# Side-chain swaps in a nanobody against a Caulobacter TonB domain

## The starting design

The starting design was a 115-residue nanobody (VHH), modelled against a TonB C-terminal domain-containing protein from Caulobacter. Every structure and binding outcome described here came from computation, not experiment.

Target sequence: MLGLAIAAISGACNAAETARAVKPSEWRARPSGDMASRYYPDRAQRMEVGGQAVVDCRIGPEGKLEDCKVLSESPAEYGFGEAAIRLTKFMELAPPSEKDKRKGRMRRIIPVGFAVPRS

Starting nanobody: QVQLQESGGGLVQPGGSLRLSCAASGSIAGAAELGWYRQPPGKQREWVATIMIGNIINYADSVKGRFAISRDNAKNTVYLQMNDLKPEDTAVYYCNADWAFRESWGQGTQVTVSS

The predicted pose of the binder on its target:
């Protein structure tokens, strides 16, 4: 008598959530320029260095950002990535569209620029 | 605050092409976003295209495959190449740049697509 074992396919396919660049139409709240200045990294301010960071965040409840990760920062070693993450707390985006949800596009790539504060 | 000035608008037949330019009074290399917007007659301003840090480019669905945004940091200029133009592309086109959540806007250039 042949026993046939059917292996259950038990891959919880965690449909990986994907990111796309944020669109201007998706912004509900942005940090102000004054807020960006308050979170300017100390070393960068002393050295009068401007910079950039790119973060990847999940759109959470009420458009609040969560699970933010630094994708890049330039120049390195000035703290622009960490500063960008702190600024995400003042950001709000529109909820993902139904099309985005179907494609798993629950994350947004968000650029953050830092200009040396002026008088 | 960097000043922006658009040029290159005009009258063109359907299916034609135009290249818009946006000259900045200062360096665009550090801008978080550079973009093009348009305001059709009697309608609200709408987004067209952006180029972000790392040359990440995005387009409105209505222009994908027909328009191309680019920049030349040495000339502090942003471009919008518009191909296969349609009457619904008729609008005033505005350049926009964002530095540290402080935006600059140009005054606009008219594009008219008409037979």
């Amino acid at each position: 008598m042949l026993g046939l074992a059917i292996a259950a396919i038990s891959g919880a396919c965690n449909a990986a959530e994907t990111a796309r660049a944020v669109k201007p139409s998706e912004w509900r709240a942005r940090p102000s320029g004054d807020m960006a200045s308050r979170y300017y990294p100390d070393r960068a301010q002393r050295m009068e260095v401007g910079g950039q960071a790119v973060v990847d965040c999940r759109i959470g409840p009420e458009g609040k950002l969560e699970d933010c990760k630094v994708l890049s920062e330039s120049p390195a070693e000035y703290g622009f990535g960490e500063a960008a993450i702190r600024l995400t707390k003042f950001m709000e985006l529109a909820p993902p569209s139904e099309k985005d949800k179907r494609k798993g596009r629950m994350r947004r790539i968000i650029p953050v620029g830092f200009a040396v504060p002026r008088s | 605050q960097v000043q922006l000035q658009e040029s290159g608008g005009g009258l063109v037949q359907p299916g034609g092409s135009l290249r818009l330019s946006c000259a900045a009074s200062g360096s665009i290399a550090g801008a978080a976003e550079l973009g093009w917007y348009r305001q059709p007659p009697g309608k609200q301003r709408e987004w067209v295209a952006t180029i972000m840090i790392g040359n990440i480019i995005n387009y409105a669905d209505s222009v994908k495959g027909r328009f191309a945004i680019s920049r030349d940091n040495a000339k502090n200029t942003v471009y919008l190449q518009m191909n296969d133009l349609k009457p619904e592309d008729t609008a005033v086109y505005y350049c926009n740049a964002d530095w540290a959540f402080r935006e600059s806007w140009g005054q606009g250039t008219q594009v008219t697509v008409s037979s």

Residues are numbered sequentially along each chain, not by an antibody scheme.

All three of the binder's CDR loops reached the target. In CDR1, the backbone of G30 hydrogen-bonded to target Q52, and E33 rested on target P111. In CDR2, M52 lay against target A21 and P111, I53 against target Q52, V54 and P111, and N58 against target K23. Framework residues Y37, W47 and T50 gathered around target P24.

CDR3 supplied the charge pairs. Binder D98 formed a salt bridge with target R30, while binder R102 formed one with target D34 and hydrogen-bonded to the backbone of target G33. Binder F101 nestled against target R30, P31 and V112.

Each trial was built on the baseline, the best design up to that point, and compared with it.

## Trial 1: F101Y/R102K

With F101Y/R102K in CDR3, predicted affinity fell sharply. The variant had no reliable placement on the target. Tyrosine added a hydroxyl to the ring beside target P31 and V112, while lysine kept the charge facing target D34 but offered fewer hydrogen-bonding options than arginine. Either swap could have been responsible.

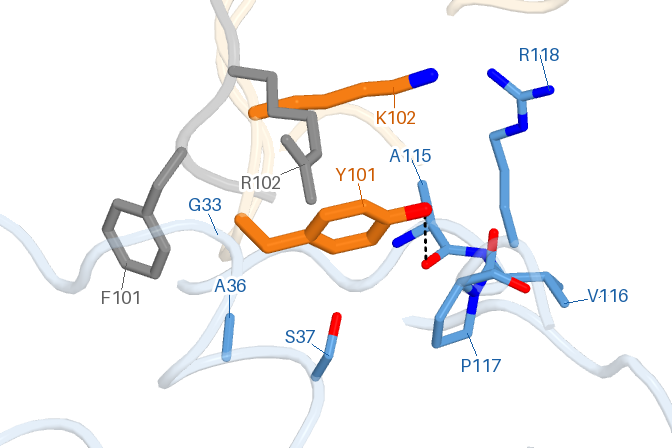
F101Y/R102K near target G33, A36, S37 and A115, with old side chains gray, new ones orange and target residues blue. Each close-up shows one of several predicted models, with close polar atoms joined by dashes; the text goes by what most predictions agree on, which may be fewer bonds.

## Trial 2: I53V/Y59I

The CDR2 pair I53V/Y59I improved the modelled interface. Valine, one carbon smaller than isoleucine, kept the contacts with target Q52 and P111 but gave up target V54. Position 59 made no lasting contact before or after, and binder R102 gained a hydrogen bond to target S37. The binder may have settled slightly differently, though neither swap could be credited alone. Both entered the baseline.

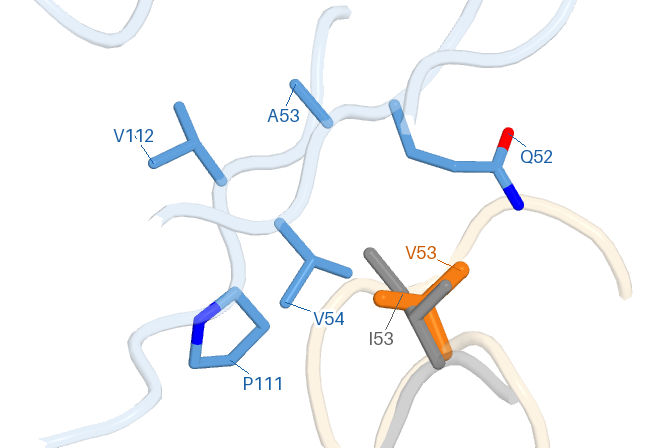
I53V with target Q52, V54 and P111.

## Trial 3: A29P

A29P in CDR1 made the modelled interface deteriorate badly. Alanine had only grazed target Q52, yet the proline variant could not be positioned with confidence. Proline restricts the backbone and removes its amide hydrogen, so the swap may have distorted the loop.

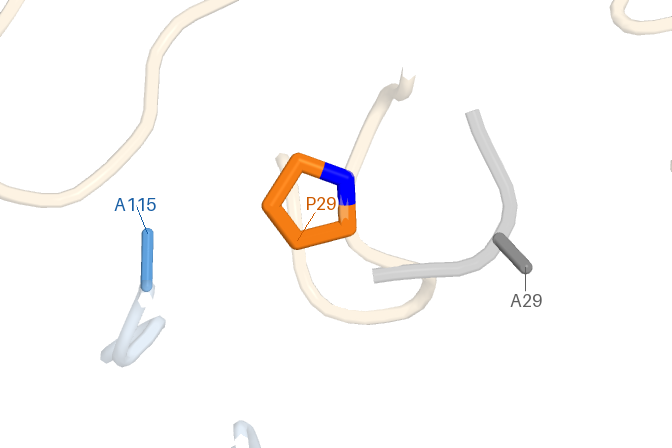
A29P laid onto the earlier design's pose, with target A115.

## Trial 4: A32I

Predicted affinity fell steeply with A32I, also in CDR1. Alanine's methyl group had sat against target P111, and with isoleucine no dependable binding arrangement emerged. A hydrophobic neighbour does not guarantee spare room, and the branched side chain was probably too large.

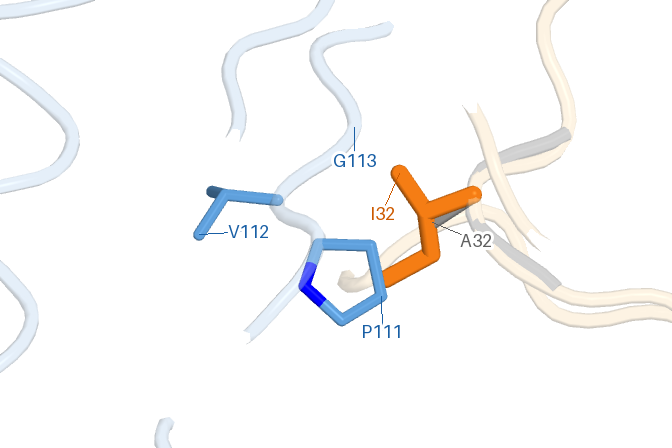
A32I laid onto the earlier design's pose, with target P111, V112 and G113.

## Trial 5: M52F/I56S

After M52F/I56S in CDR2, the modelled interface deteriorated severely, leaving the binder's position uncertain. Flexible M52 had fitted among target A21, V22 and P111, and I56 had brushed target A21 and I109. A rigid ring at the first site or lost hydrophobic surface at the second might explain the result.

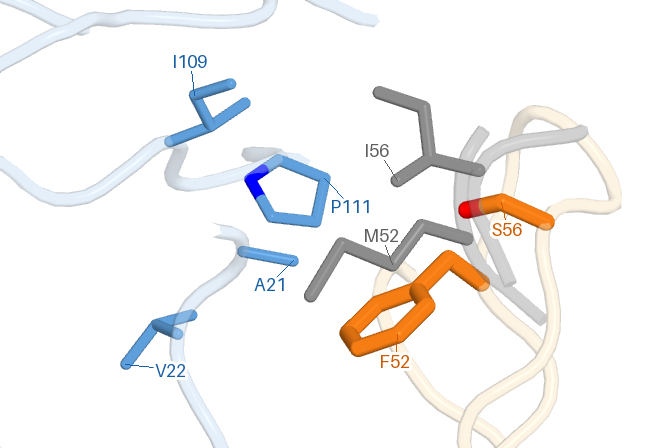
M52F/I56S with target A21, V22, I109 and P111.

## Trial 6: F101Y

F101Y alone sent predicted affinity far down, again without a trustworthy pose. A single added hydroxyl was thus sufficient, and could have accounted for trial 1. It probably crowded the site by target P31 and V112, or was buried there without a hydrogen-bond partner.

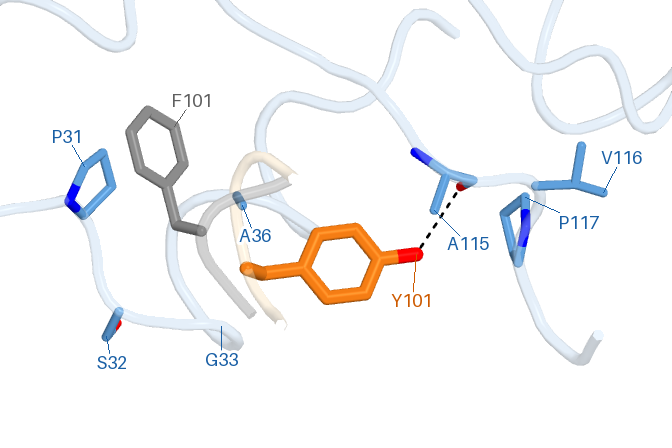
F101Y with target P31, G33, A36 and A115.

## Trial 7: V53P/A100L

V53P/A100L brought a large fall in predicted affinity, and no convincing complex formed. Binder V53 had contacted target Q52 and P111, while A100 had lightly touched the target's 32–36 and 113–115 stretches. Proline may have bent CDR2, or leucine may have overfilled the gap between those stretches.

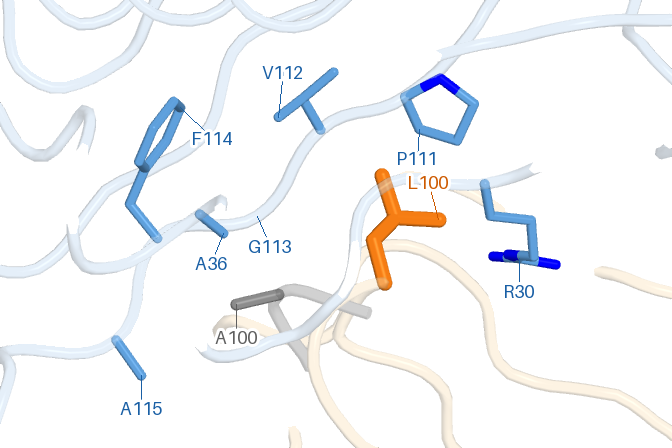
A100L laid onto the earlier design's pose, with target A36, G113, F114 and A115.

## Trial 8: F101M

The modelled interface deteriorated drastically with F101M. Methionine kept the position hydrophobic, but the binder no longer had a well-defined place on the target. Together with the tyrosine result, this suggested that the site by target P31 and V112 favored a flat, wholly nonpolar ring.

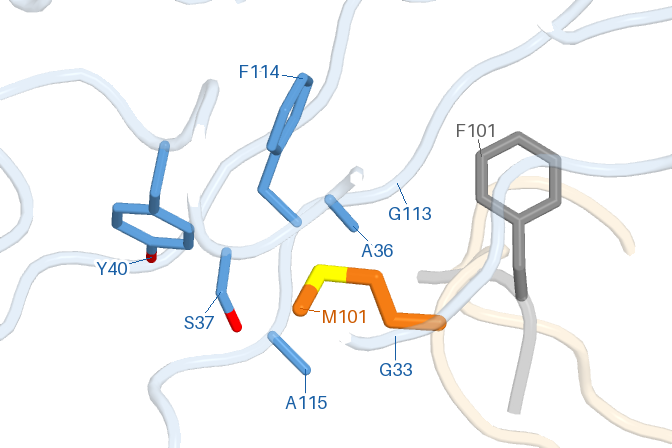
F101M with target G33, A36, Y40 and F114.

## Trial 9: M52N/R102S

For M52N/R102S, predicted affinity fell heavily. No pose could be trusted. Asparagine put a polar amide where methionine had met target A21, V22 and P111. Serine, short and neutral, could not reproduce arginine's salt bridge to target D34 and was unlikely to reach target G33 and S37. Both were plausible causes.

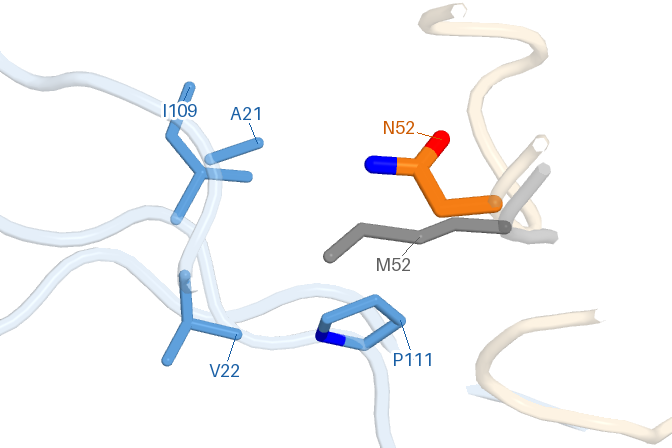
M52N with target A21, V22, I109 and P111.

## Trial 10: E33Y

Predicted affinity rose with E33Y in CDR1. Glutamate had simply leaned on target P111, whereas tyrosine both lay against it and hydrogen-bonded to its backbone. Binder N58 also gained a hydrogen bond to the backbone of target A21. Aromatic rings pair well with proline, and a hydroxyl can donate a hydrogen bond where a charged carboxylate cannot, which likely explained the gain. Y33 joined the baseline.

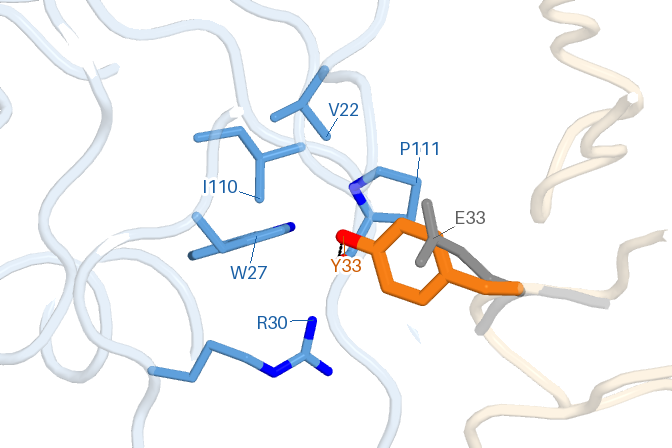
E33Y with target V22, W27, R30 and P111.

## Trial 11: A29S/R102L

A29S/R102L caused the modelled interface to deteriorate greatly, with no credible docking. Serine altered a residue that had scarcely touched target Q52. Leucine removed the groups needed for the salt bridge to target D34 and the hydrogen bond to target G33. That seemed the likelier cause, although the swaps were not separated.

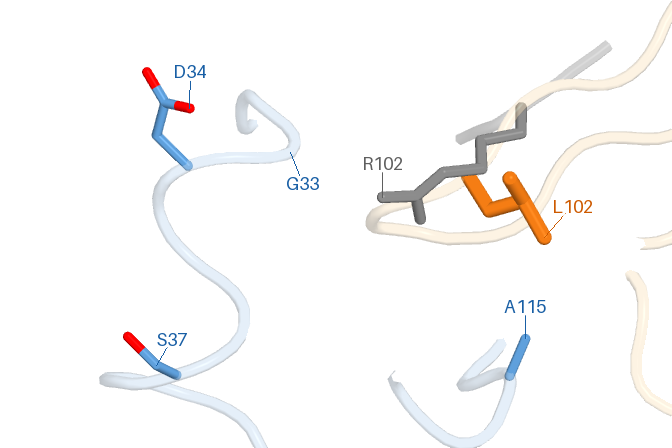
R102L with target G33, D34, S37 and A115.

## Trial 12: A100M

With A100M in CDR3, predicted affinity fell a long way. Alanine had rested against target F114, but methionine met target W27 instead. Some contacts appeared, including a hydrogen bond from binder Y33 to target W27, while binder Y33, N58 and R102 all lost their hydrogen bonds to the target backbone. The longer side chain apparently forced a rearrangement that cost more than it gained.

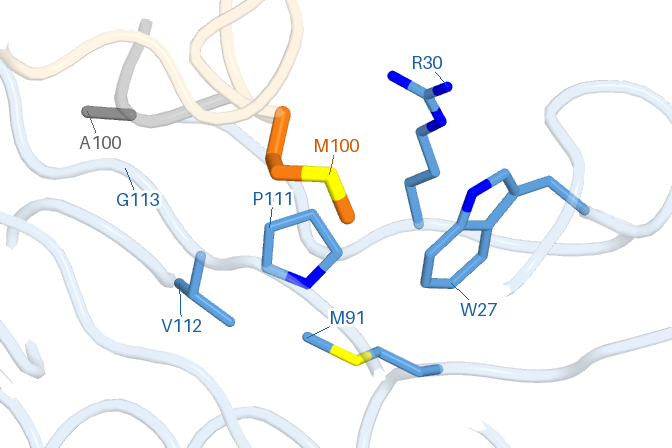
A100M with target W27, R30, M91 and V112, the old binder laid onto the new pose.

## Trial 13: Y33M

The modelled interface deteriorated markedly after Y33M. Methionine still touched target P111 but lost the hydrogen bond to its backbone, and binder V53 slipped off that proline. New contacts from binder Y37 and T50 to target P24 did not compensate. As with glutamate, touching P111 without a ring or hydroxyl appeared to be worth less.

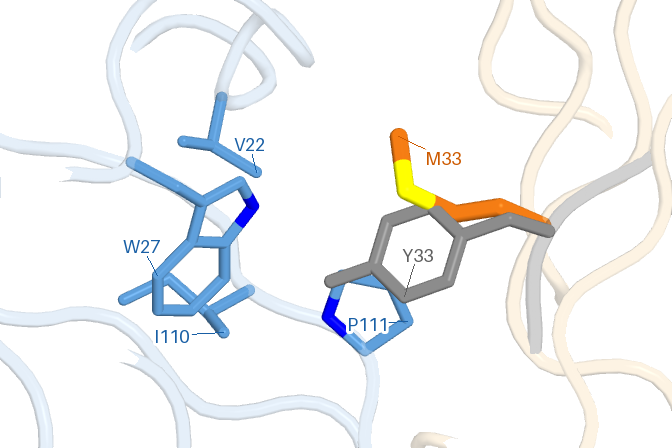
Y33M with target V22, W27, I110 and P111.

## Trial 14: I56Y/D98S

I56Y/D98S produced a steep fall in predicted affinity. Tyrosine made fuller contact with target A21 and I109 than isoleucine had, but serine gave up the salt bridge to target R30. Binder A100 gained a backbone hydrogen bond with target G113 while leaving target F114, and binder F101 lost target P31 and V112. Removing the charge pair may have loosened CDR3, though tyrosine could also have contributed.

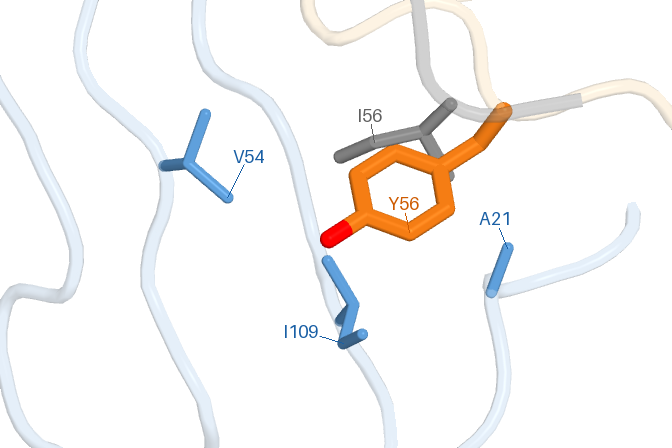
I56Y with target A21, V54 and I109.

## Trial 15: G30F/F101I

Under G30F/F101I, the modelled interface deteriorated substantially. The pose shifted, with the new CDR1 ring against target G50, G51 and Q52, where glycine had made only glancing contact. Isoleucine kept target P31, A36 and V112, lost R30, and reached L87 and F114. Binder Y33 and N58 lost their hydrogen bonds to target P111 and A21, respectively. Either swap might have displaced the binder, and the added contacts did not make up for it.

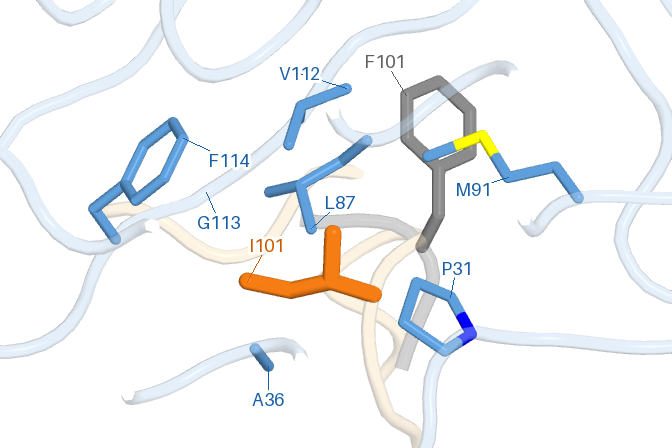
F101I with target P31, A36, L87, V112 and F114, the old binder laid onto the new pose.

## Trial 16: W99L

Predicted affinity fell considerably with W99L in CDR3. Neither residue held a consistent contact with the target, yet binder Y33 lost its hydrogen bond to target P111. The effect was presumably indirect, perhaps because the aromatic side chain had supported the binder's own loops.

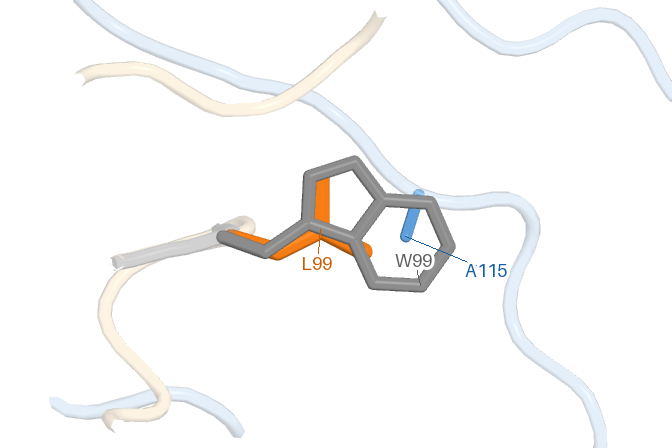
W99L with target A115.

## Trial 17: W99F

W99F improved the modelled interface. Phenylalanine also stayed clear of the target, and the only contact gained was between binder V53 and target V54, which hardly explained the result. A compact aromatic ring may have supported the loops better than either bulky tryptophan or non-aromatic leucine. F99 was carried into the baseline.

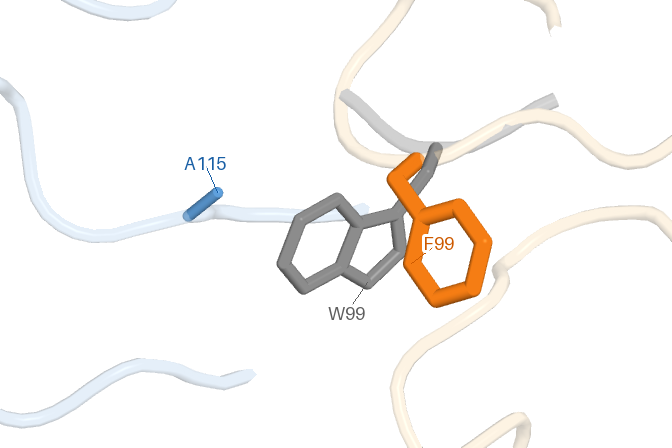
W99F with target A115.

## Trial 18: F99L/A100M

The combination F99L/A100M led to a major fall in predicted affinity. Leucine now touched target A115, and methionine added target A36 and S37 to alanine's contacts with target F114 and A115. However, binder Y33 traded its hydrogen bond to target P111 for one to W27, and binder N58 lost its bonds to target A21 and V22. Leucine at 99 and methionine at 100 had each fared poorly alone, so both probably contributed.

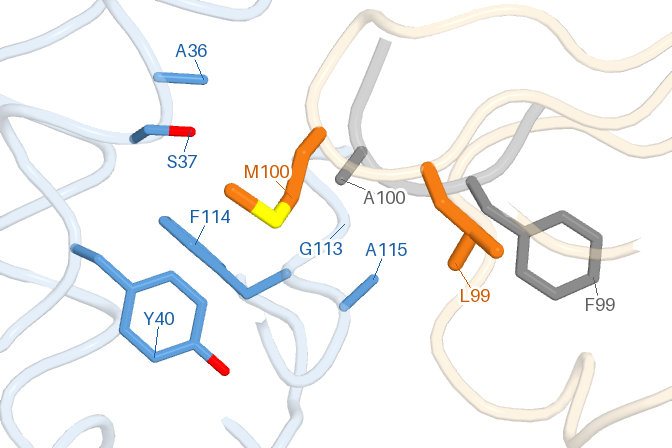
F99L/A100M with target A36, S37, F114 and A115.

## Trial 19: G30N

G30N in CDR1 made the modelled interface deteriorate sharply. Glycine had skimmed target Q52, whereas asparagine pressed against target G51. Binder A32 and F101 gained contacts, but A100 left target F114 and A115, and N58 lost its hydrogen bond to target A21. As may have happened with phenylalanine here, adding a side chain seemed to push the binder out of register.

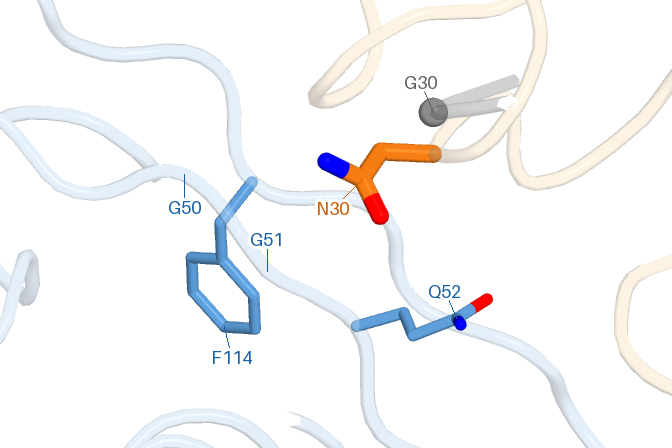
G30N with target G50, G51, Q52 and F114.

## What the target wants from a binder

The best design overall came from trial 17 and carried E33Y/I53V/Y59I/W99F. Its modelled interface was confidently placed and far better than the starting one.

Final nanobody: QVQLQESGGGLVQPGGSLRLSCAASGSIAGAAYLGWYRQPPGKQREWVATIMVGNIINIADSVKGRFAISRDNAKNTVYLQMNDLKPEDTAVYYCNADFAFRESWGQGTQVTVSS

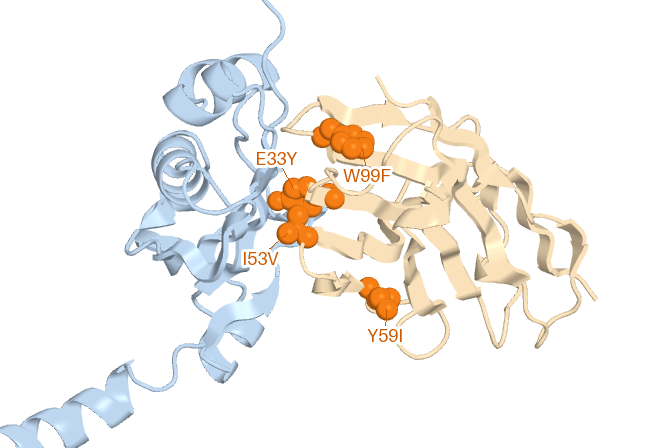
The final complex, with the target pale blue, the binder pale orange and the side chains that differ from the start as orange spheres.

The predictions favored a close fit around target P111 and its strand. Binder position 33 did best with tyrosine, which offered both a ring and a hydrogen bond, alongside hydrophobic M52 and V53. Binder N58 bonded to the backbone of target A21 and V22, framework W47 covered target K23 and P24, and the backbone of binder A29 bonded to target Q52.

In CDR3, the predictions favored phenylalanine at 101, against target P31, A36 and V112, over tyrosine or methionine. They also favored phenylalanine at 99, probably as internal support. Acidic D98 complemented target R30, and R102 complemented target D34 and the backbone of G33. Every variant that altered these charged residues did much worse, though always with a second swap present.

The clearest thing to avoid was extra bulk at binder G30, A32 and A100, followed by proline at 29. Larger side chains often made new contacts while predicted affinity fell. The favored designs kept those positions small and preserved the hydrogen bonds from binder Y33, N58 and R102 to the target's backbone.